# A heavy-chain paratope on a mixed-charge bacterial surface

The target is a bacterial protein of the SelT/SelW/SelH family, possibly one domain of a longer chain. The binder is an antibody Fv. Every structure here is modelled, and whether a substitution helps, hurts or leaves binding alone is a computed judgement, not a measurement.

Target sequence: MAARAAEDLFTEFKSGIESMKLIAAGGGRFEVVVDGNLIYSKAETGRHAEEGELVRLVAEATGMVPKSMEAVA

Starting antibody, heavy then light variable domain: VH: EVQLVESGAEVKKPGSSVKVSCMASGGTFRRSTISWVRQAPGQGLEWMGGIIRARGTTNYAQKFQGRVTITADASTSTVYMELSSLRSEDTAVYYCARLMILIRGSRIHAGLDVWGQGTTVTVSS VL: QSALTQPASLSGSPGQSITISCSGSSSDVGGSYGVSWYQQHPGKAPKLIIYDTSKRPSGVSDRLSGSKSGTTASLTISGLQAEDEADYYCSSHAGPLNIVFGGGTKLTVL

The predicted pose of the binder on its target:
Amino acid sequence: MAARAAEDLFTEFKSGIESMKLIAAGGGRFEVVVDGNLIYSKAETGRHAEEGELVRLVAEATGMVPKSMEAVA
Amino acid sequence: EVQLVESGAEVKKPGSSVKVSCMASGGTFRRSTISWVRQAPGQGLEWMGGIIRARGTTNYAQKFQGRVTITADASTSTVYMELSSLRSEDTAVYYCARLMILIRGSRIHAGLDVWGQGTTVTVSS
Amino acid sequence: QSALTQPASLSGSPGQSITISCSGSSSDVGGSYGVSWYQQHPGKAPKLIIYDTSKRPSGVSDRLSGSKSGTTASLTISGLQAEDEADYYCSSHAGPLNIVFGGGTKLTVL
């Protein structure tokens, strides 16, 4: 889960991300922090992140446009 | 809170160029997508173009294609808009604005959530 | 350049509700993309008051609501107050770097 999340985010934003913290701890905890901002918390949603959800949340939090979506400009 | 601060008012002659700066203060703004919107006296809002700063991608409204250039300084939180071959009808307030991104399926939907204070450009002979 | 049509002016009395329309093509308003709305007081920059058709940014009064039906988006302001007197613009996107504004509506509170 954490490895896929990191791959998806670096694929879409690569040089646009300054820092990424992925917390996959005991008790099923999963959190994603990008550039110091909490992007996703499984505790808050009560579920696993959906396909494309983390990319969407990072784009919405930072204003960065995912690489796969630049052609829509 | 994040603010966009624009450069000061300009008075220009027809045929010249103007370059307006837009600098972010506060917050983490260096990767944001920035649009430029102008408003002539007594008129509505008109989108001119914008830049996706993370990749340097630009697009311009057809009306301004060939006259407008939008750039970003890689080392600062500053975006520039340059409008060339100025005419009297280019007299307007020029705003920079941050694009708030909302993704729905494969499409991007958004609004301009943070605006600069506006830069008045007067073009007169 | 604007493909979005708004009434040029509207008026209402304090305490009333008023609705500003924004009509466009099915791809601008009626498709999967929402509409945003901006409020602009004289001498001030525009302020985003509605995004994604019906969502309010933090700090925007719940007296302001947005909706759409067919190819028309609507901004409704309930309980009109003097401070609501402003110009209002709708906007739509064909992409992050392709934005269209409506012509604007001057709202007068009498």

Numbering runs sequentially along each chain. The chemical problem is a mixed surface. Target Val65, Pro66, Met64 and Met69 offer greasy contact, but acidic Glu12, Glu18, Glu60 and Glu70 lie among them, along with basic Lys67 and Arg56. A binder must cover the hydrophobic part without leaving charges badly matched. In the starting model, heavy Arg30 pairs with target Glu18, heavy Arg55 with target Glu70, and heavy Ile52, Ile101, Ile103 and Ile108 supply nonpolar contact. Light Pro96 touches target Val65.

## CDR-H1 and CDR-H2 at the acidic edge

The first candidate carries heavy Arg31Lys in CDR-H1 and heavy Arg55Trp in CDR-H2. The complex it forms with the target is likely tighter than with the parent sequence, and both substitutions are carried forward. Arg55 has a salt bridge to target Glu70; Trp55 gives that up but spreads over target Glu12, Phe13, Lys14, Pro66, Lys67 and Glu70, and its side chain hydrogen-bonds to the backbone of Val65. Lys31 keeps Gly16 and adds Met64. Broad aromatic contact may outweigh the lost charge pair, though the two changes are not separated.

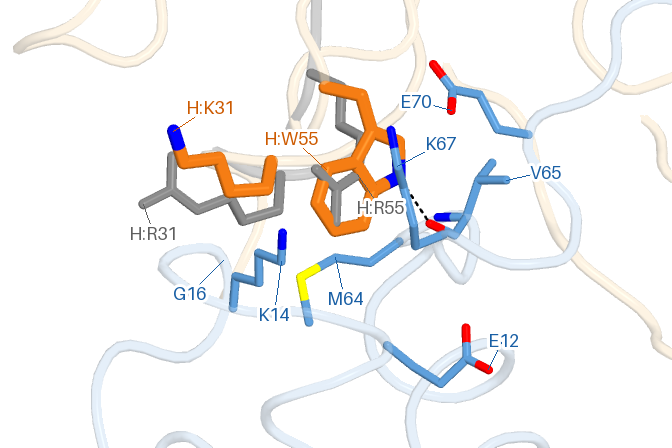
Heavy Arg55Trp and Arg31Lys near target Glu12, Val65, Lys67 and Glu70; old side chains are gray, new ones orange and target residues blue. Here and below, any dashes link polar atoms that lie close in one sampled model; the text goes by what most predictions agree on, which may be fewer bonds.

The next candidate combines heavy Arg30Phe in CDR-H1 with heavy Trp55Glu in CDR-H2. Status of the pair: predicted affinity much diminished versus the parent sequence, which stands. Arg30 had paired with target Glu18, and Trp55 had covered the Glu12 to Glu70 stretch; neither replacement is placed reliably by the model. Glu55 would bring negative charge to an acidic area, a plausible cause, but Phe30 may share the blame.

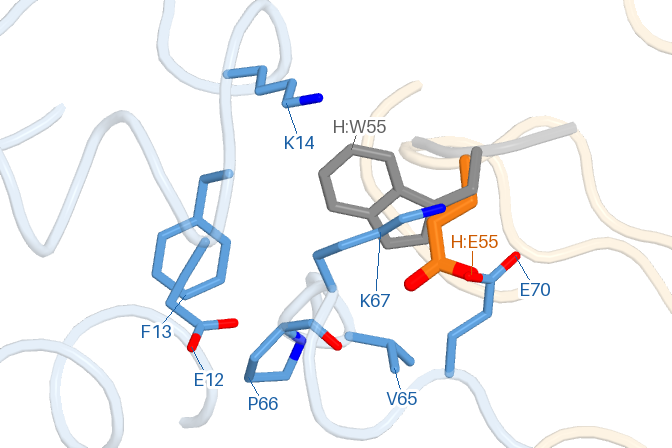
Heavy Trp55Glu, laid onto the earlier pose, near target Glu12, Phe13, Val65 and Glu70.

Heavy Lys31Arg and Trp55Asp come together in another candidate. Introduced into the binder, they give an affinity that is predicted to be compromised, and the parent sequence is kept. Lys31 had touched target Gly16 and Met64, while Trp55 had its wide contact and its hydrogen bond to Val65. The model settles on no dependable position for Arg31 or Asp55. The loss of aromatic surface at 55 is a likely contributor, not an isolated one.

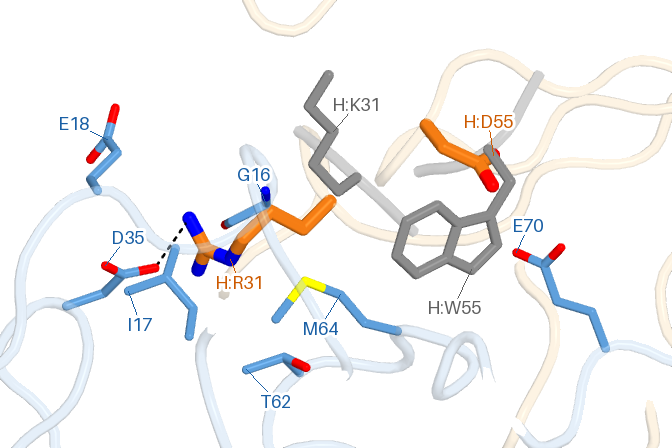
Heavy Trp55Asp and Lys31Arg near target Gly16, Glu18, Asp35, Met64 and Glu70.

Heavy Ala54Leu, also in CDR-H2, is tried alone. In this variant the interaction with the target is predicted to be greatly strengthened, and Leu54 joins the parent sequence. Ala54 has no lasting contact with the target; Leu54 rests against target Met64. A larger nonpolar side chain beside a nonpolar partner is the probable reason, even though heavy Thr28 loses its contact with target Asp35.

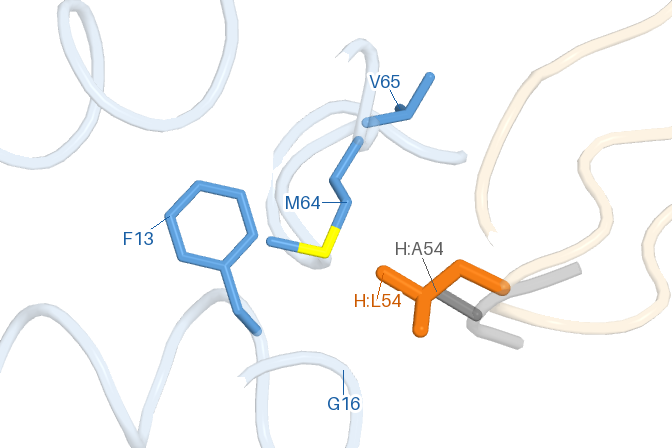
Heavy Ala54Leu near target Phe13, Gly16, Met64 and Val65.

## CDR-H3 beside Glu60, and CDR-H1

Heavy Leu102Ser swaps a greasy CDR-H3 side chain for a small polar one. The complex with this variant is likely no different from that of the parent sequence, so Leu102 stays. Both residues only graze target Glu60, which fits a position with little influence.

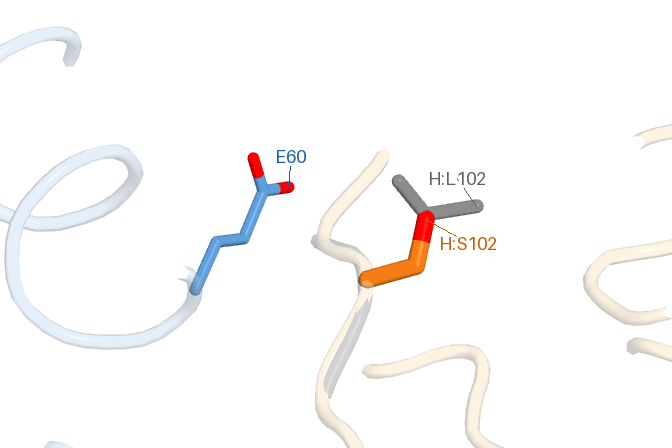
Heavy Leu102Ser near target Glu60.

The same Leu102Ser returns with heavy Phe29Ile in CDR-H1. Status of the combination: predicted affinity improved over the parent sequence, and both substitutions are carried forward. Neither Phe29 nor Ile29 holds a steady contact with the target, and Ser102 still only brushes Glu60. Elsewhere, heavy Lys31 gains a salt bridge to target Asp35 and a side-chain hydrogen bond to the backbone of Gly16, and light Leu97 reaches Val72. Since Leu102Ser alone changed little, Phe29Ile may act indirectly, or the pair may work together.

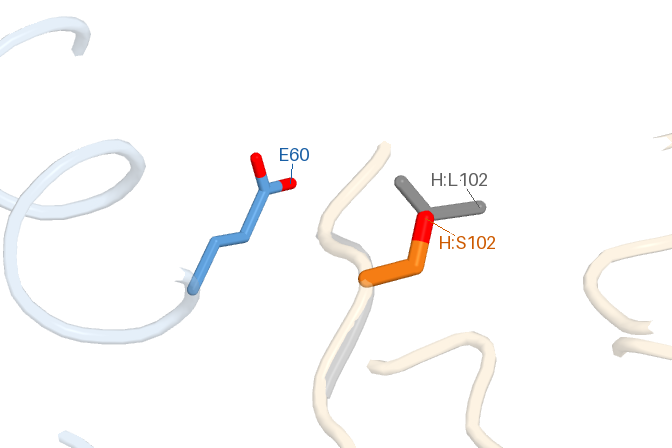
Heavy Leu102Ser near target Glu60.

## CDR-H2 over Val65 and Glu70

Heavy Trp55Asn tests the Trp position by itself. Introduced into the binder, it gives an affinity that is predicted to be severely compromised, and Trp55 is retained. Trp55 covers target Glu12, Phe13, Lys14, Lys67 and Glu70 and hydrogen-bonds to the Val65 backbone; Asn55 has no reliable placement. A small polar side chain cannot supply the same aromatic surface, which probably explains the drop.

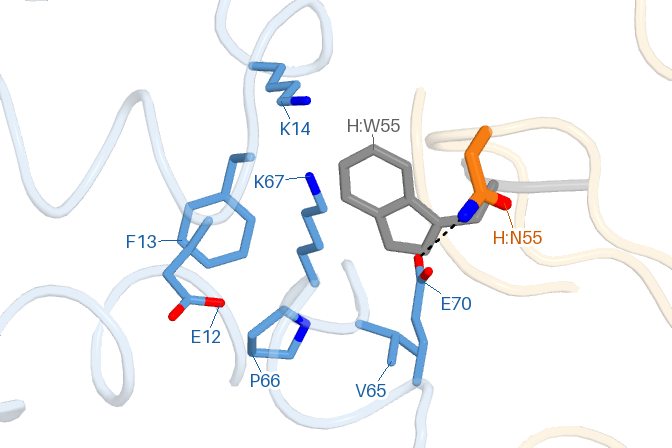
Heavy Trp55Asn near target Glu12, Phe13, Val65, Lys67 and Glu70.

Heavy Ile52Tyr enlarges a nonpolar CDR-H2 residue and adds a hydroxyl. In this variant the interaction with the target is predicted to be greatly weakened, and Ile52 remains. Tyr52 keeps the contacts with target Val65 and Glu70 and even gains a side-chain hydrogen bond to the Glu70 backbone. Contacts from heavy Asn59 and light Leu97 to target Val72 disappear, but the contacts do not fully explain so large a fall.

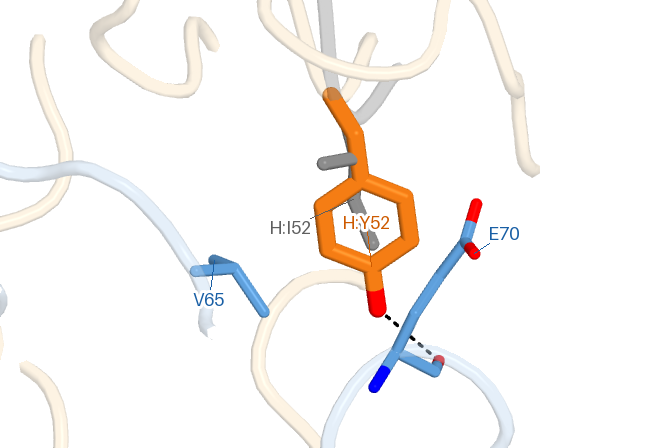
Heavy Ile52Tyr near target Val65 and Glu70.

## CDR-H3 and its neighbouring loops

One candidate joins heavy Lys31Arg in CDR-H1 to heavy Ile103Asp in CDR-H3. Its complex with the target is likely looser than with the parent sequence, and neither change is kept. Arg31 preserves most of Lys31's contacts but loses the salt bridge to target Glu18. Ile103 touches Arg56, Pro66 and Met69, with its backbone hydrogen-bonded to Glu60; Asp103 pairs with Arg56 but drops the rest and sits near like-charged Glu60. That repulsion may cost more than the new pairing returns, although Arg31 could also contribute.

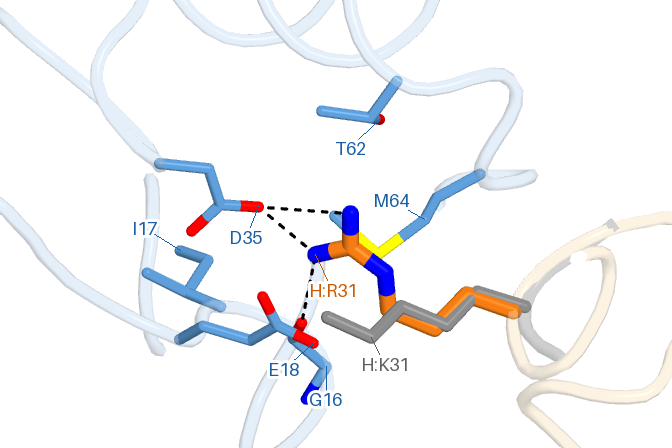
Heavy Lys31Arg near target Gly16, Glu18, Asp35 and Met64.

Next come heavy Ile52Trp in CDR-H2 and heavy Ser106Ile in CDR-H3. Status of the pair: predicted affinity heavily diminished versus the parent sequence, which is unchanged. Ile52 had contacted target Val65 and Glu70, and Ser106 had only skimmed Met69. Neither new side chain is positioned with confidence. The bulk of Trp52 may be poorly accommodated, but this pairing cannot prove it.

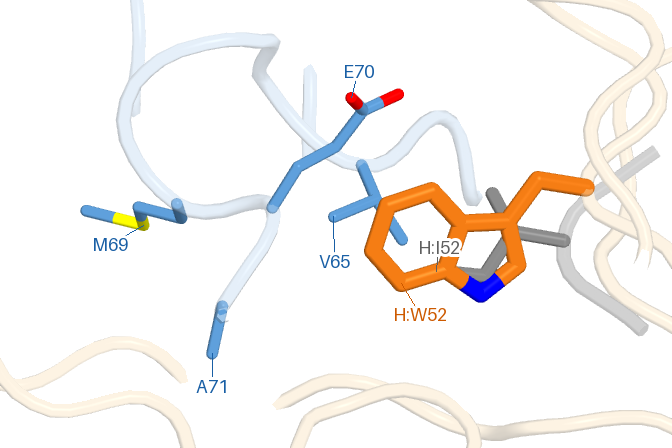
Heavy Ile52Trp near target Val65, Met69 and Glu70.

Heavy Ile108Phe puts an aromatic ring near the end of CDR-H3. Introduced into the binder, it gives an affinity that is predicted to be compromised, so Ile108 stays. Ile108 touches target Val65 and Met69; Phe108 keeps only Met69. The lost nonpolar contact with Val65 is a reasonable explanation.

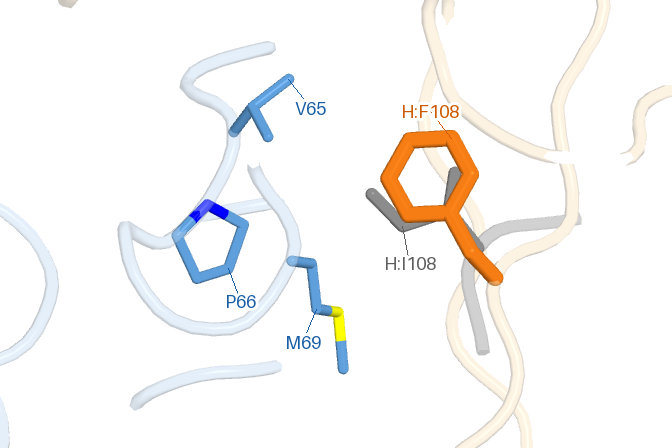
Heavy Ile108Phe near target Val65, Pro66 and Met69.

Heavy Trp55Arg is paired with heavy Ser102Leu, restoring the starting residue at both positions. In this variant the interaction with the target is predicted to be weakened, and the parent sequence is kept. Arg55 recovers the salt bridge to target Glu70 and retains the hydrogen bond to the Val65 backbone, but loses Glu12, Phe13 and Lys14. Leu102, like Ser102, barely meets Glu60. Reduced aromatic coverage is the likelier cause, with some doubt because both residues change.

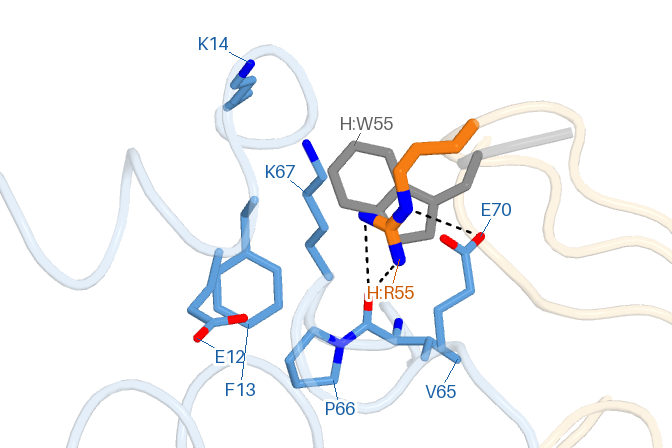
Heavy Trp55Arg near target Glu12, Phe13, Val65, Lys67 and Glu70.

## CDR-H2 with CDR-H1 and CDR-H3

Heavy Ile52Leu is a conservative exchange of one nonpolar side chain for another. Its complex with the target is nonetheless likely far looser than with the parent sequence, and Ile52 holds. Leu52 still touches target Val65 and Glu70, while heavy Leu54 gains Phe13 and heavy Ile101 loses Met64 and Val65. Side-chain shape may matter here, since hydrophobicity hardly changes.

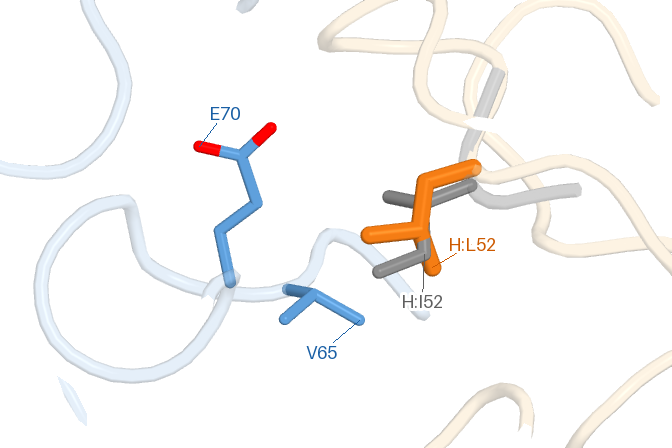
Heavy Ile52Leu near target Val65 and Glu70.

Heavy Ser32Thr adds a methyl group in CDR-H1. Status of this substitution: predicted affinity retained from the parent sequence, with no gain to carry forward. Ser32 lies at the fringe of target Gly63, and Thr32 lightly meets Thr62 as well. Such marginal contact suits a neutral result.

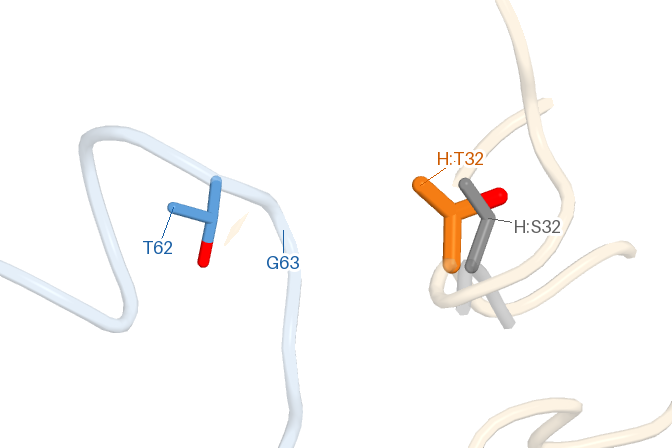
Heavy Ser32Thr near target Thr62 and Gly63.

Heavy Leu54Thr and heavy Ile103Gln change CDR-H2 and CDR-H3 at once. Introduced together, they give an affinity that is predicted to be badly compromised, and both are dropped. Leu54 had met target Met64; Ile103 had met Arg56, Pro66 and Met69. The model places neither replacement dependably. Swapping two nonpolar side chains for polar ones probably hurts, but the shares are unknown.

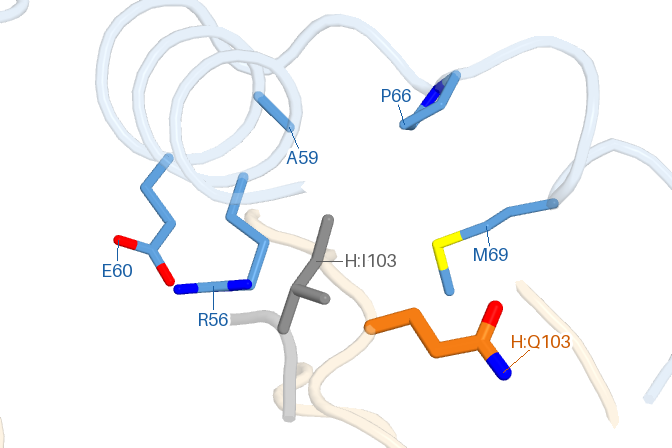
Heavy Ile103Gln near target Arg56, Glu60, Pro66 and Met69.

Heavy Ile52Trp and Trp55Asn alter two CDR-H2 positions together. In this variant the interaction with the target is predicted to be greatly weakened, and the parent sequence stands. The Ile52 contacts with target Val65 and Glu70, and the broad reach of Trp55, are no longer reliably modelled. Moving the Trp to 52 evidently does not replace one at 55 in the prediction.

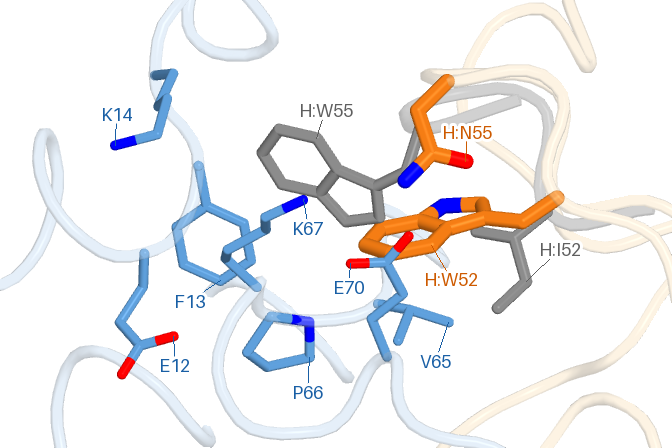
Heavy Trp55Asn and Ile52Trp, laid onto the earlier pose, near target Glu12, Phe13, Val65 and Glu70.

Heavy Leu54Lys and Thr57Asp place opposite charges in CDR-H2. Their complex with the target is likely far looser than with the parent sequence, and neither is adopted. Lys54 trades target Met64 for Gly16. Thr57 had hydrogen-bonded to Glu70, whereas Asp57 sets a like charge beside it. Repulsion and lost nonpolar contact both fit, without being separable.

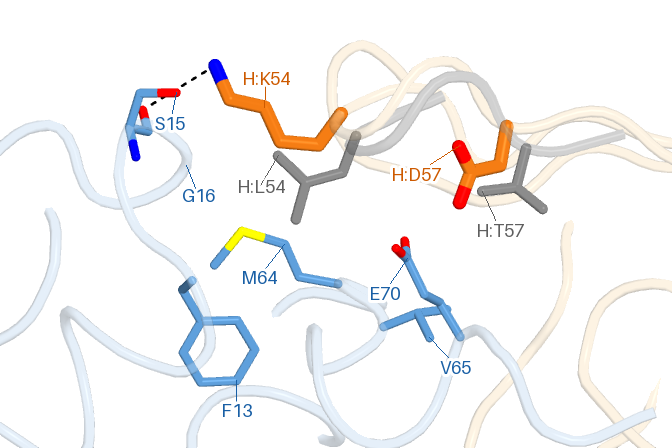
Heavy Leu54Lys and Thr57Asp near target Gly16, Met64, Val65 and Glu70.

## The resulting complex

The best-ranked design is the parent sequence that took in Phe29Ile and Leu102Ser, on top of Arg31Lys, Ala54Leu and Arg55Trp, all in the heavy chain. It is predicted to bind far more tightly than the starting antibody.

Best design, heavy then light variable domain: VH: EVQLVESGAEVKKPGSSVKVSCMASGGTIRKSTISWVRQAPGQGLEWMGGIIRLWGTTNYAQKFQGRVTITADASTSTVYMELSSLRSEDTAVYYCARLMISIRGSRIHAGLDVWGQGTTVTVSS VL: QSALTQPASLSGSPGQSITISCSGSSSDVGGSYGVSWYQQHPGKAPKLIIYDTSKRPSGVSDRLSGSKSGTTASLTISGLQAEDEADYYCSSHAGPLNIVFGGGTKLTVL

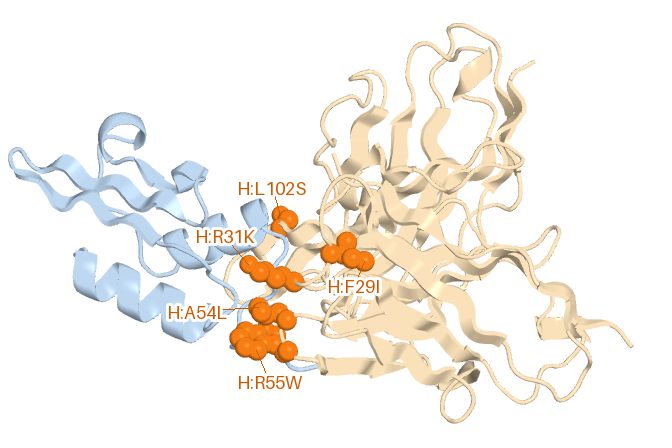
The whole final complex, with the target pale blue, the binder pale orange and the side chains that differ from the start shown as orange spheres.

## What this target wants from a binder

The predictions favor a broad aromatic at heavy 55: Asn alone ranks far lower, and Glu, Asp and Arg also lose, though each alongside another change. Heavy 52 favors Ile specifically, as Leu and Tyr each fail alone despite keeping its contacts. Heavy 54 wants a nonpolar side chain large enough to reach target Met64; Leu beats Ala outright, while Thr and Lys lose only in combinations.

In CDR-H3, Ile108 is preferred to Phe. Ile103 appears to suit the nonpolar patch near target Pro66 and Met69, but Asp and Gln were tried only with other substitutions. Lys31 makes useful-looking charge pairs with target Glu18 and Asp35, yet its advantage over Arg is never isolated. Heavy 32 and 102 seem tolerant, and the light-chain contacts remain untested.

The main things to avoid are small polar side chains at heavy 55 and, more tentatively, acidic ones facing target Glu60 or Glu70. A retained contact, or even a new hydrogen bond, is no guarantee of a better predicted fit.